# Nanobody design against a YCII-related domain-containing protein

Target, a YCII-related domain-containing protein from an Actinomycetes bacterium: MRDAKTVALVLRGHAWRDELTMREQAEIGGHLGLMVRLSREGVIEAAGPFSLPDERLEGDALGFILFADADLETATQALEDDPARAAGTVAYKVLPWYR

Starting nanobody: QVQLVESGGGLVQAGGSLRLSCAVSGRVDSSYQIGWFRQAPGKEREFVAGIILLFDFGYVADSAKGRFTISRDNAKNSVYLQMDSLKPEDTALYYCAAGRWLGFVGTEQPSRFDYWGQGTQVTVSS

A model of the two together, with the target as the first chain:
Amino acid sequence: MRDAKTVALVLRGHAWRDELTMREQAEIGGHLGLMVRLSREGVIEAAGPFSLPDERLEGDALGFILFADADLETATQALEDDPARAAGTVAYKVLPWYR
Amino acid sequence: QVQLVESGGGLVQAGGSLRLSCAVSGRVDSSYQIGWFRQAPGKEREFVAGIILLFDFGYVADSAKGRFTISRDNAKNSVYLQMDSLKPEDTALYYCAAGRWLGFVGTEQPSRFDYWGQGTQVTVSS
Repeated sequence: MRDAKTVALVLRGHAWRDELTMREQAEIGGHLGLMVRLSREGVIEAAGPFSLPDERLEGDALGFILFADADLETATQALEDDPARAAGTVAYKVLPWYR
Repeated sequence: QVQLVESGGGLVQAGGSLRLSCAVSGRVDSSYQIGWFRQAPGKEREFVAGIILLFDFGYVADSAKGRFTISRDNAKNSVYLQMDSLKPEDTALYYCAAGRWLGFVGTEQPSRFDYWGQGTQVTVSS
């Protein structure tokens, strides 16, 4: 049996404003800053959006995070400090991914 | 093709300020990132600041936090590096660079940037 990786889906949260672009959403800069920090620290292996900021795909999915070496609990803790999560702008779904 | 021309370098006393400009020409859309790098004699190029055009999101290296700010003027197709509280250690040749943004991981590596300016010299005297 091979490794499970931990992933997170980034989803539109309950406070997401559909009339606003991604750049205009509350605390989205804090979310982006967290992605920069986790990348520099080697906590995440990949991260990015599914679509361009001005294009809405169906459903709530915004993007994807692949963790380098975290289990589900550790990954969840790394994302707790996201100001956009605290504001309800985004939500996370943290999942195992078996390769 | 993308061309980048830096300007605004010069000699400044420690504690002073400079604003570097990067004039961007050619086809640059929201899929790009623009970065500032610097290289001191005998050292490797290092990331200083970047702006991810997809999000209009600017950020700086840890060594530049609180001192440097990156910004963009879309009307002039230019990117600026405001450098405050300059130190002699900031003395270097400063490059503007552009490349496609491929996600957050590794985005500060020089290899992610396909187009480079010729550089502008910043010299900070004590």

The target site comprises helical residues Met22, Arg23, Ile28, Gly29, Leu32, Gly33, Met35, Val36, Ser39 and Arg40, strand residues Glu45, Ala46, Ala47 and Pro49, and loop residues Ile44, Pro53 and Asp54. The nanobody meets it with its CDR2 and CDR3 loops and nearby framework. Numbering is sequential along each chain, not an antibody scheme.

Every structure here is computed, and all judgments of binding come from those models, not from measurement. Each design makes changes to the incumbent, the best nanobody so far, and they carry forward only if it takes the incumbent's place.

Design 1. In CDR3, Glu108 lies against target Arg40 and forms a salt bridge with it. What follows from changing glutamate 108 to asparagine? Prediction: Predicted affinity is lower, and the starting nanobody stays. Asn108 makes no lasting contact, while binder Asp56 loses target Arg23 and binder Val105 loses target Ile44. A shorter, neutral side chain probably cannot replace the charge pairing.

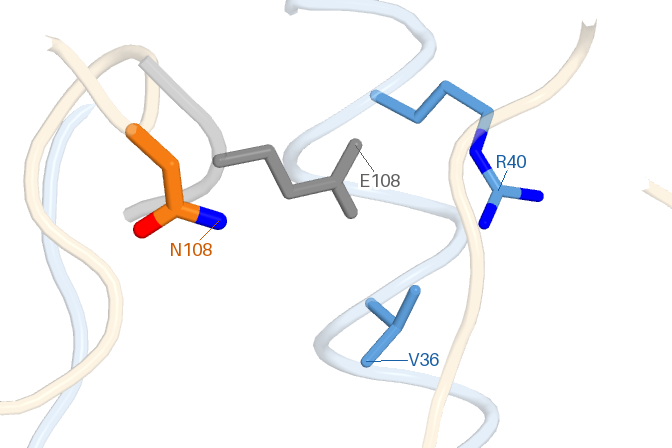
Glutamate 108 to asparagine, with the old side chain gray, the new one orange, and target Val36 and Arg40 blue. Dashes in these pictures mark polar contacts in a single prediction; some don't hold up in repeat predictions, and the text doesn't count them.

Design 2. Phe57 in CDR2 touches target Gly29 and Leu32, while Leu102 in CDR3 has no steady partner. How does the nanobody fare on changing phenylalanine 57 to tryptophan and leucine 102 to glutamine? Prediction: It is a better predicted binder, and both changes carry forward. Trp57 covers target Leu32, Gly33 and Val36, and Gln102 stays free. The broader ring plausibly suits a helix face left open by glycines, though neither change is tested alone.

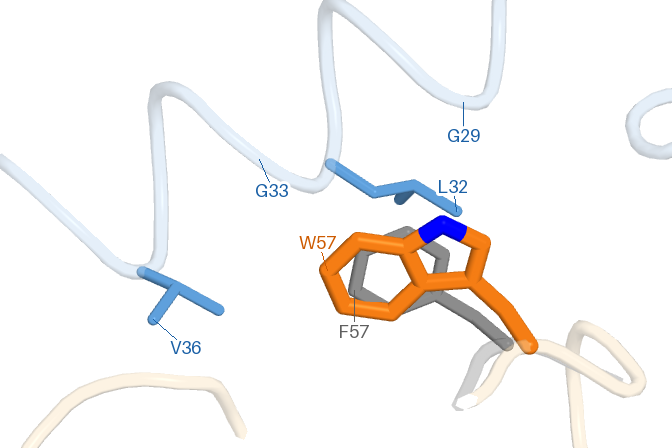
Phenylalanine 57 to tryptophan, beside target Gly29, Leu32, Gly33 and Val36.

Design 3. Binder Glu108 still pairs with target Arg40. What does changing glutamate 108 to leucine do? Prediction: The calculation strongly disfavors it. Leu108 finds no stable partner, and binder Val105 leaves target Ile44 and Glu45. Neither leucine nor asparagine offers arginine a negative charge, which may explain both results.

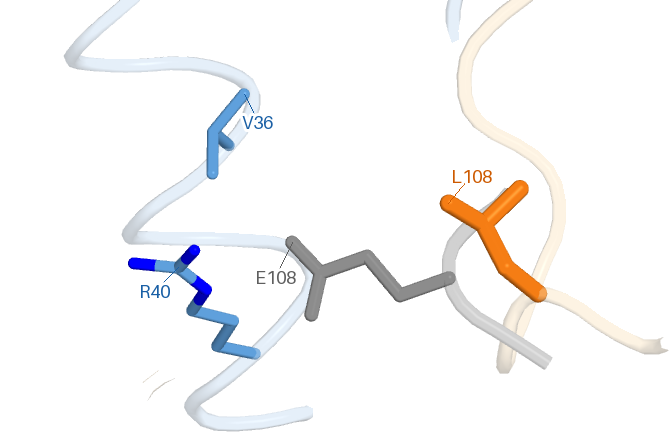
Glutamate 108 to leucine, near target Val36 and Arg40.

Design 4. Leu54 in CDR2 rests on target Pro53. Phe104 in CDR3 touches target Leu32, Met35, Val36 and Ala47, sharing a backbone hydrogen bond with the last. What comes of changing leucine 54 to alanine and phenylalanine 104 to histidine? Prediction: This is a far poorer predicted binder, with no reliable placement on the target. Both changes remove hydrophobic surface, a likely cause, but their effects cannot be separated.

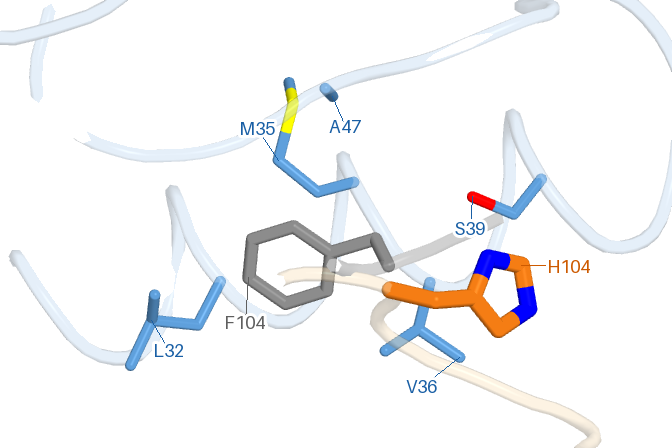
Phenylalanine 104 to histidine, laid onto the earlier pose, with target Leu32, Met35, Val36 and Ala47.

Design 5. Phe55 in CDR2 contacts target Met22 and Leu32. What is the effect of changing phenylalanine 55 to tryptophan? Prediction: Predicted affinity is higher, making this the incumbent. Trp55 keeps those partners and adds target Arg23, Pro49 and Pro53. Binder Leu54 gains a backbone hydrogen bond to target Arg23, and binder Trp57 reaches target Gly29. The larger ring's span across helix, strand and loop seems to outweigh losses in CDR3, where Trp101 leaves target Pro49 and Phe104 leaves target Ala47.

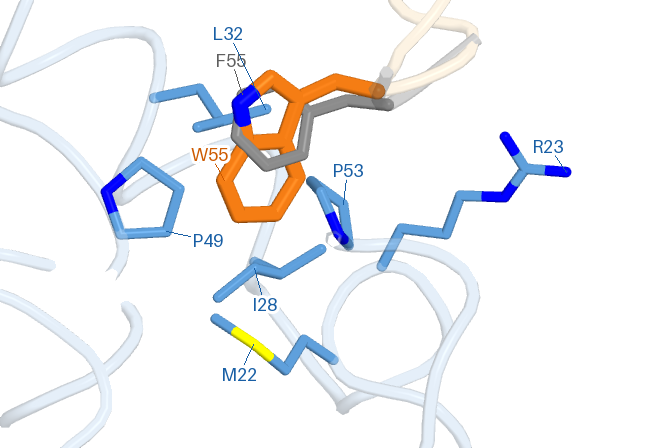
Phenylalanine 55 to tryptophan, among target Met22, Arg23, Leu32, Pro49 and Pro53.

Design 6. Binder Phe104 now sits on target Leu32, Met35 and Val36. How does changing phenylalanine 104 to threonine turn out? Prediction: Predicted affinity is much lower, and the model settles on no dependable arrangement. Threonine is probably too small and polar to cover this hydrophobic patch.

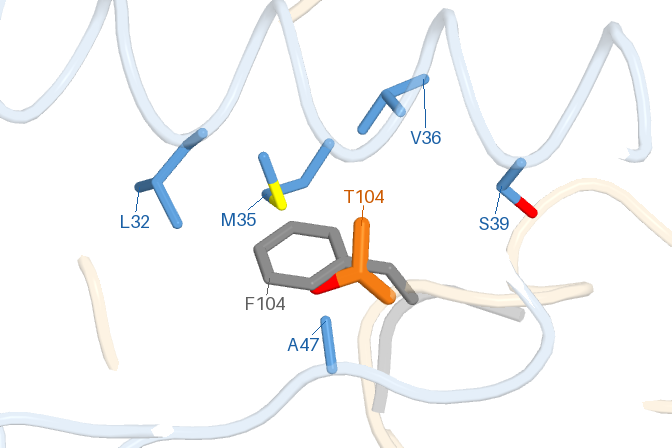
Phenylalanine 104 to threonine, with target Leu32, Met35 and Val36.

Design 7. Binder Leu54 touches target Pro53 and bonds through its backbone to Arg23, while binder Phe104 covers target Leu32, Met35 and Val36. What about changing leucine 54 to phenylalanine and phenylalanine 104 to leucine? Prediction: The pair is heavily disfavored by the calculation. Phe54 adds target Leu52 and binder Val105 adds target Ala46, but Leu104 retains only Met35. Thinner coverage of the helix may contribute, as may the bulk at 54.

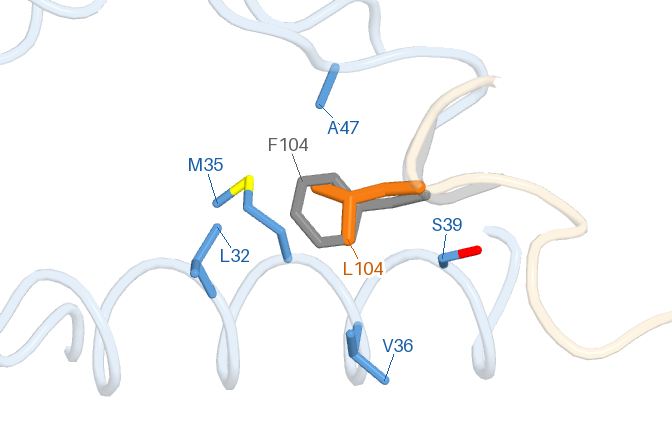
Phenylalanine 104 to leucine, facing target Leu32, Met35 and Val36.

Design 8. Binder Leu54 meets target Arg23 and Pro53, and binder Trp57 spans target Gly29, Leu32, Gly33 and Val36. What results from changing leucine 54 to tyrosine and tryptophan 57 to phenylalanine? Prediction: A much poorer predicted binder results. Tyr54 touches target Leu52 and Pro53 without the Arg23 bond, and Phe57 gives up Gly33 and Val36. Either loss could matter, despite a new backbone hydrogen bond from binder Phe104 to target Ser39.

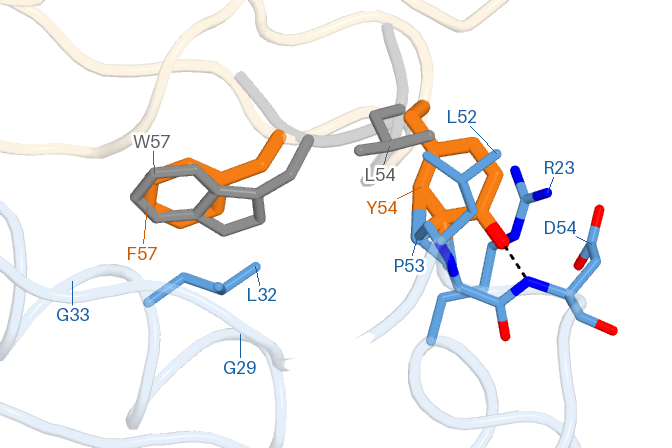
Leucine 54 to tyrosine and tryptophan 57 to phenylalanine, with target Arg23, Gly29, Leu32, Gly33, Leu52 and Pro53.

Design 9. Gln109 in CDR3 has no persistent contact with the target. Where does changing glutamine 109 to threonine lead? Prediction: Predicted affinity is essentially unchanged, and the incumbent keeps glutamine. Thr109 also lacks a partner, so this position probably contributes little.

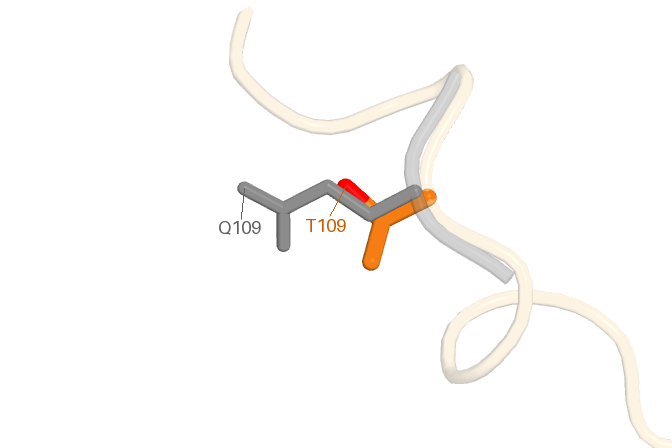
Glutamine 109 to threonine, with no target residue near enough to draw.

Design 10. Binder Phe104 lies over target Leu32, Met35 and Val36. What happens when phenylalanine 104 to leucine is the only change? Prediction: The calculation disfavors it. Leu104 holds Leu32 and Met35 but misses Val36, although binder Trp57 gains a hydrogen bond to the backbone of target Gly29. Hydrophobicity without the ring's reach seems insufficient. The steeper drop in design 7 suggests that Phe54 carried its own cost.

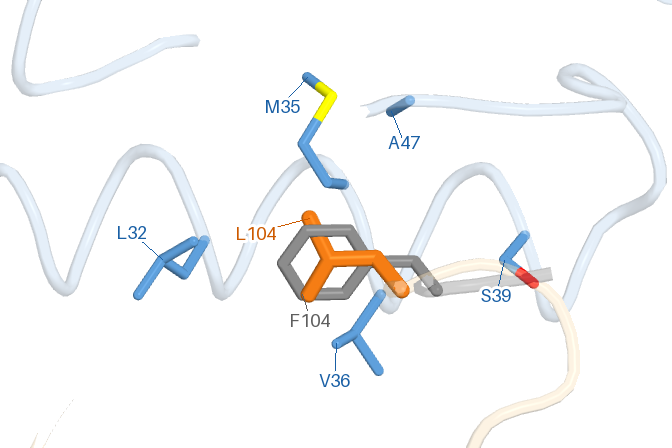
Phenylalanine 104 to leucine, with target Leu32, Met35, Val36, Ser39 and Ala47.

Design 11. Gly103 in CDR3 makes no steady target contact. How does changing glycine 103 to arginine compare? Prediction: Predicted affinity is far lower. Arg103 gains no partner, and framework Val60 and Asp62 lose their backbone hydrogen bond and salt bridge, respectively, to target Arg40. The backbone bond to target Arg23 shifts from binder Leu54 to Trp55. Glycine may permit a loop shape that seats the whole nanobody.

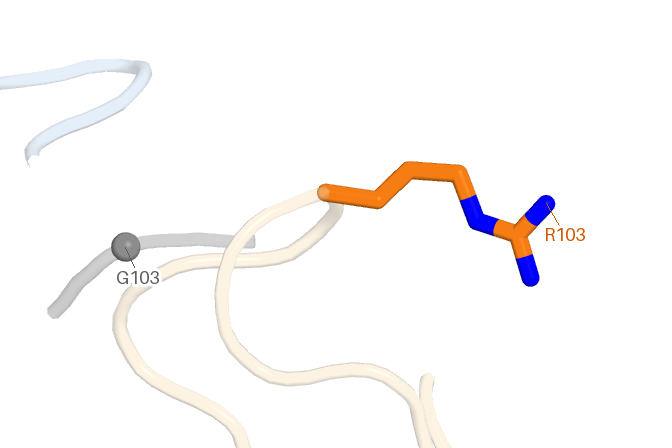
Glycine 103 to arginine, with the old binder laid onto the new pose and no target residue close enough to draw.

Design 12. Binder Trp55 reaches target Met22, Arg23, Leu32, Pro49 and Pro53. What follows from changing tryptophan 55 to tyrosine? Prediction: The design is a poorer predicted binder. Tyr55 keeps only Met22 and Leu32, and binder Leu54 loses its bond to target Arg23. CDR3 regains contacts with target Pro49 and Ala47, but these apparently cannot make up for the smaller ring.

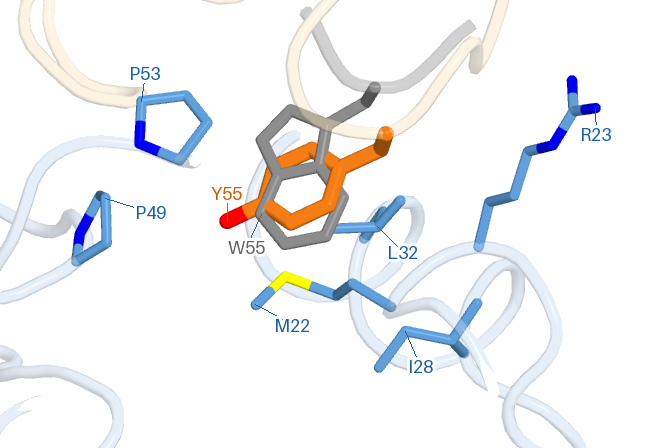
Tryptophan 55 to tyrosine, among target Met22, Arg23, Leu32, Pro49 and Pro53.

Design 13. Binder Leu54 leans on target Pro53, its backbone bonded to target Arg23. What does changing leucine 54 to isoleucine bring? Prediction: It is favored by the calculation and becomes the incumbent. Ile54 makes the same contacts, so they do not explain the gain. Branching nearer the backbone might steady the loop.

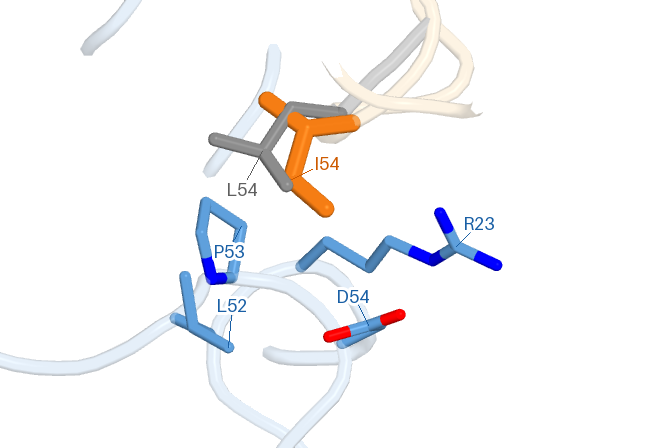
Leucine 54 to isoleucine, beside target Arg23, Leu52, Pro53 and Asp54.

Design 14. Asp56 in CDR2 lies against target Arg23, and binder Gly103 grazes target Ala47. What comes of changing aspartate 56 to arginine and glycine 103 to proline? Prediction: Predicted affinity is much lower, and no trustworthy complex emerges. Arg56 could repel target Arg23, and proline could distort CDR3, but neither effect is isolated.

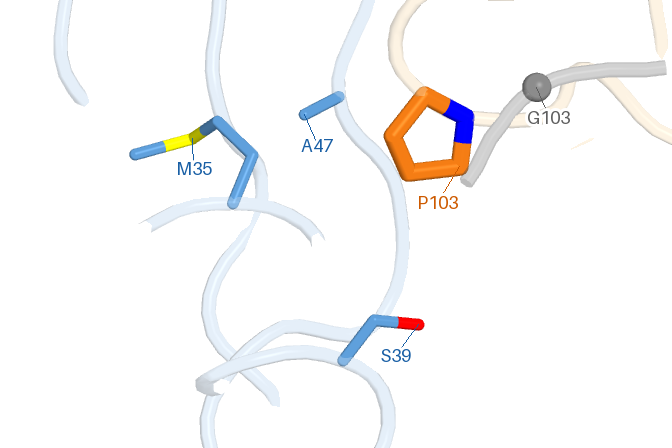
Glycine 103 to proline, near target Met35, Ser39 and Ala47.

Design 15. With Ile54 beside it, binder Trp55 still contacts target Met22, Arg23, Leu32, Pro49 and Pro53. How does tryptophan 55 to tyrosine fare in this setting? Prediction: The calculation disfavors it again. Tyr55 reaches just Met22 and Leu32, and Ile54 loses its backbone bond to target Arg23. The repeated pattern suggests that tryptophan also helps position its neighbor.

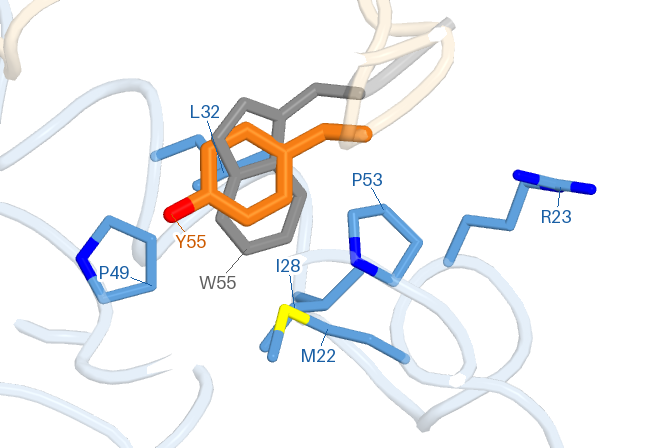
Tryptophan 55 to tyrosine, with target Met22, Arg23, Ile28, Leu32, Pro49 and Pro53.

Design 16. Tyr59 in CDR2 rests on target Val36, and Val105 in CDR3 on target Ile44 and Glu45. What is the effect of changing tyrosine 59 to asparagine and valine 105 to leucine? Prediction: Together they give a poorer predicted binder. Asn59 only brushes Val36, and Leu105 only skims target Ser39, Ile44 and Glu45. Looser packing at either position could be responsible.

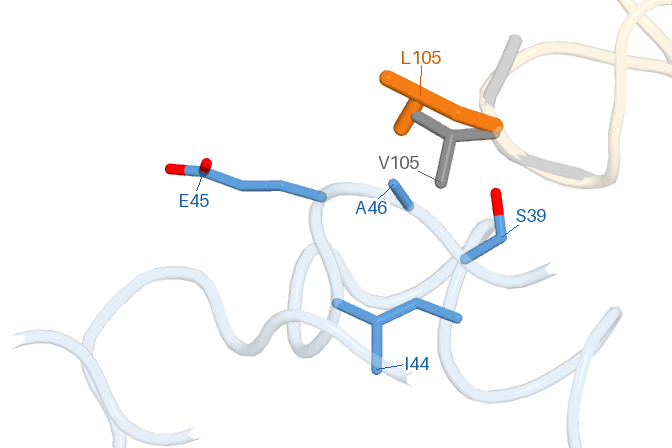
Valine 105 to leucine, beside target Ser39, Ile44, Glu45 and Ala46.

Design 17. Binder Val105 contacts target Ile44 and Glu45, while binder Glu108 pairs with target Arg40. What about changing valine 105 to isoleucine and glutamate 108 to leucine? Prediction: Predicted affinity is lower. Ile105 moves to target Ala46, Leu108 cannot form the salt bridge, and binder Val60 loses its bond to Arg40. New CDR3 backbone bonds to target Ser39 and Ala47 may soften the loss relative to design 3, though the incumbents differ.

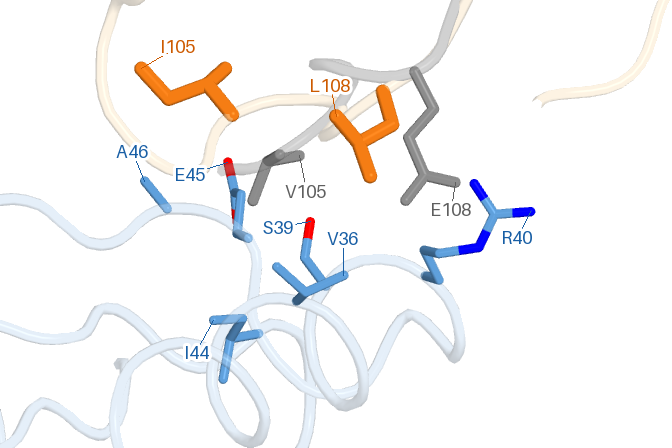
Valine 105 to isoleucine and glutamate 108 to leucine, with target Arg40, Ile44, Glu45 and Ala46.

Design 18. Binder Ile54 touches target Pro53 and makes a backbone hydrogen bond to target Arg23. Where does changing isoleucine 54 to tyrosine lead? Prediction: The calculation strongly disfavors it. Tyr54 keeps both interactions, adds target Pro49 and Leu52, and hydrogen-bonds to the backbone of target Ser51. However, binder Trp55 loses target Pro53 and binder Asp56 loses target Arg23, so the ring may gain contacts by displacing its neighbors.

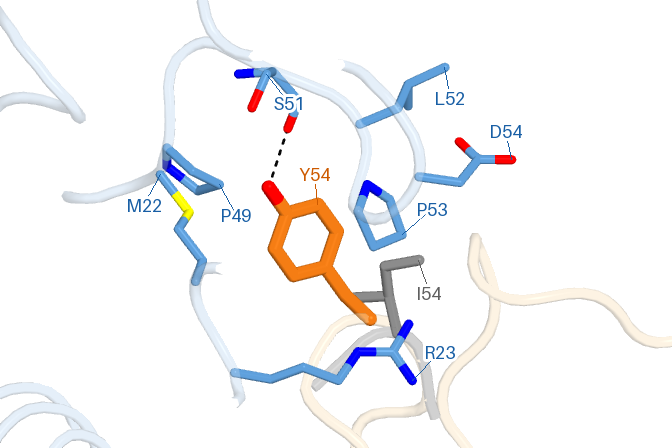
Isoleucine 54 to tyrosine, among target Arg23, Pro49, Ser51, Leu52 and Pro53.

Design 19. Binder Ile54 engages target Arg23 and Pro53, and binder Val105 meets target Ile44 and Glu45. What results from changing isoleucine 54 to phenylalanine and valine 105 to arginine? Prediction: This is a far poorer predicted binder. Phe54 touches target Pro49, Leu52 and Pro53 but lacks the Arg23 bond, while Arg105 hardly reaches target Ser39 and Glu45. Binder Phe104 also loses target Leu32. Extra bulk at either position may unsettle the fit.

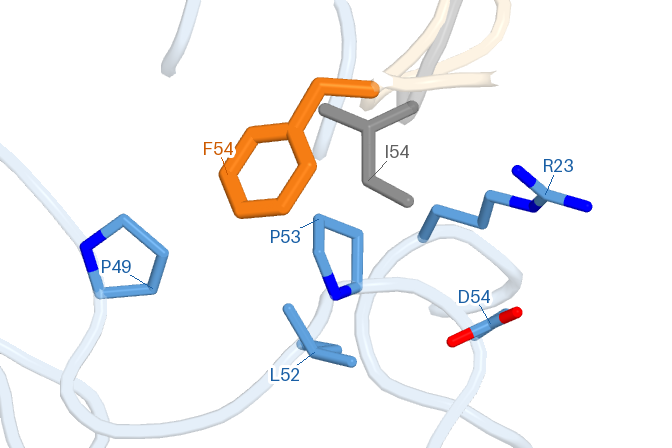
Isoleucine 54 to phenylalanine, near target Arg23, Pro49, Leu52 and Pro53.

The best overall is design 13, a far better predicted binder than the start, with a confidently modelled interface. It carries leucine 54 to isoleucine, phenylalanine 55 to tryptophan, phenylalanine 57 to tryptophan and leucine 102 to glutamine.

Final nanobody: QVQLVESGGGLVQAGGSLRLSCAVSGRVDSSYQIGWFRQAPGKEREFVAGIILIWDWGYVADSAKGRFTISRDNAKNSVYLQMDSLKPEDTALYYCAAGRWQGFVGTEQPSRFDYWGQGTQVTVSS

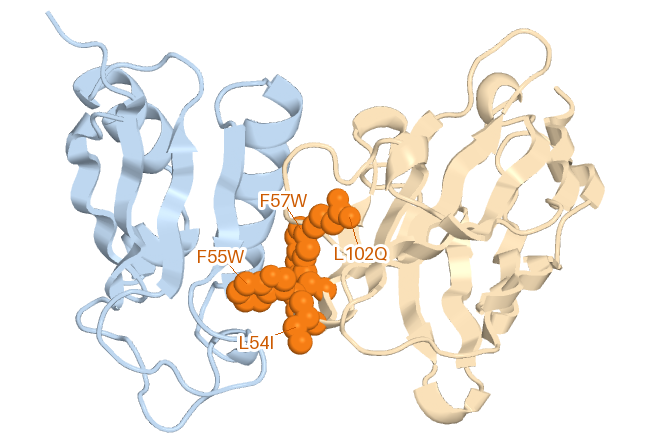
The final complex, with the target pale blue, the binder pale orange and side chains that differ from the start as orange spheres.

The predictions favor broad aromatic side chains around target Leu32: binder Trp55 reaching from target Met22 to Pro53, binder Phe104 over target Met35 and Val36, and probably binder Trp57 across the helix glycines. They also favor keeping binder Glu108, Asp62 and the Val60 backbone engaged with target Arg40. Isoleucine does best of the residues tried at binder position 54. Asp56, Tyr59 and Val105 seem worth keeping in the nanobody, although each is changed only alongside another position.

The calculations argue against rings at 54, smaller side chains at 55 or 104, loss of the negative charge at 108, and replacement of binder Gly103. Extra contacts at one position do not ensure higher predicted affinity when its neighbors lose theirs.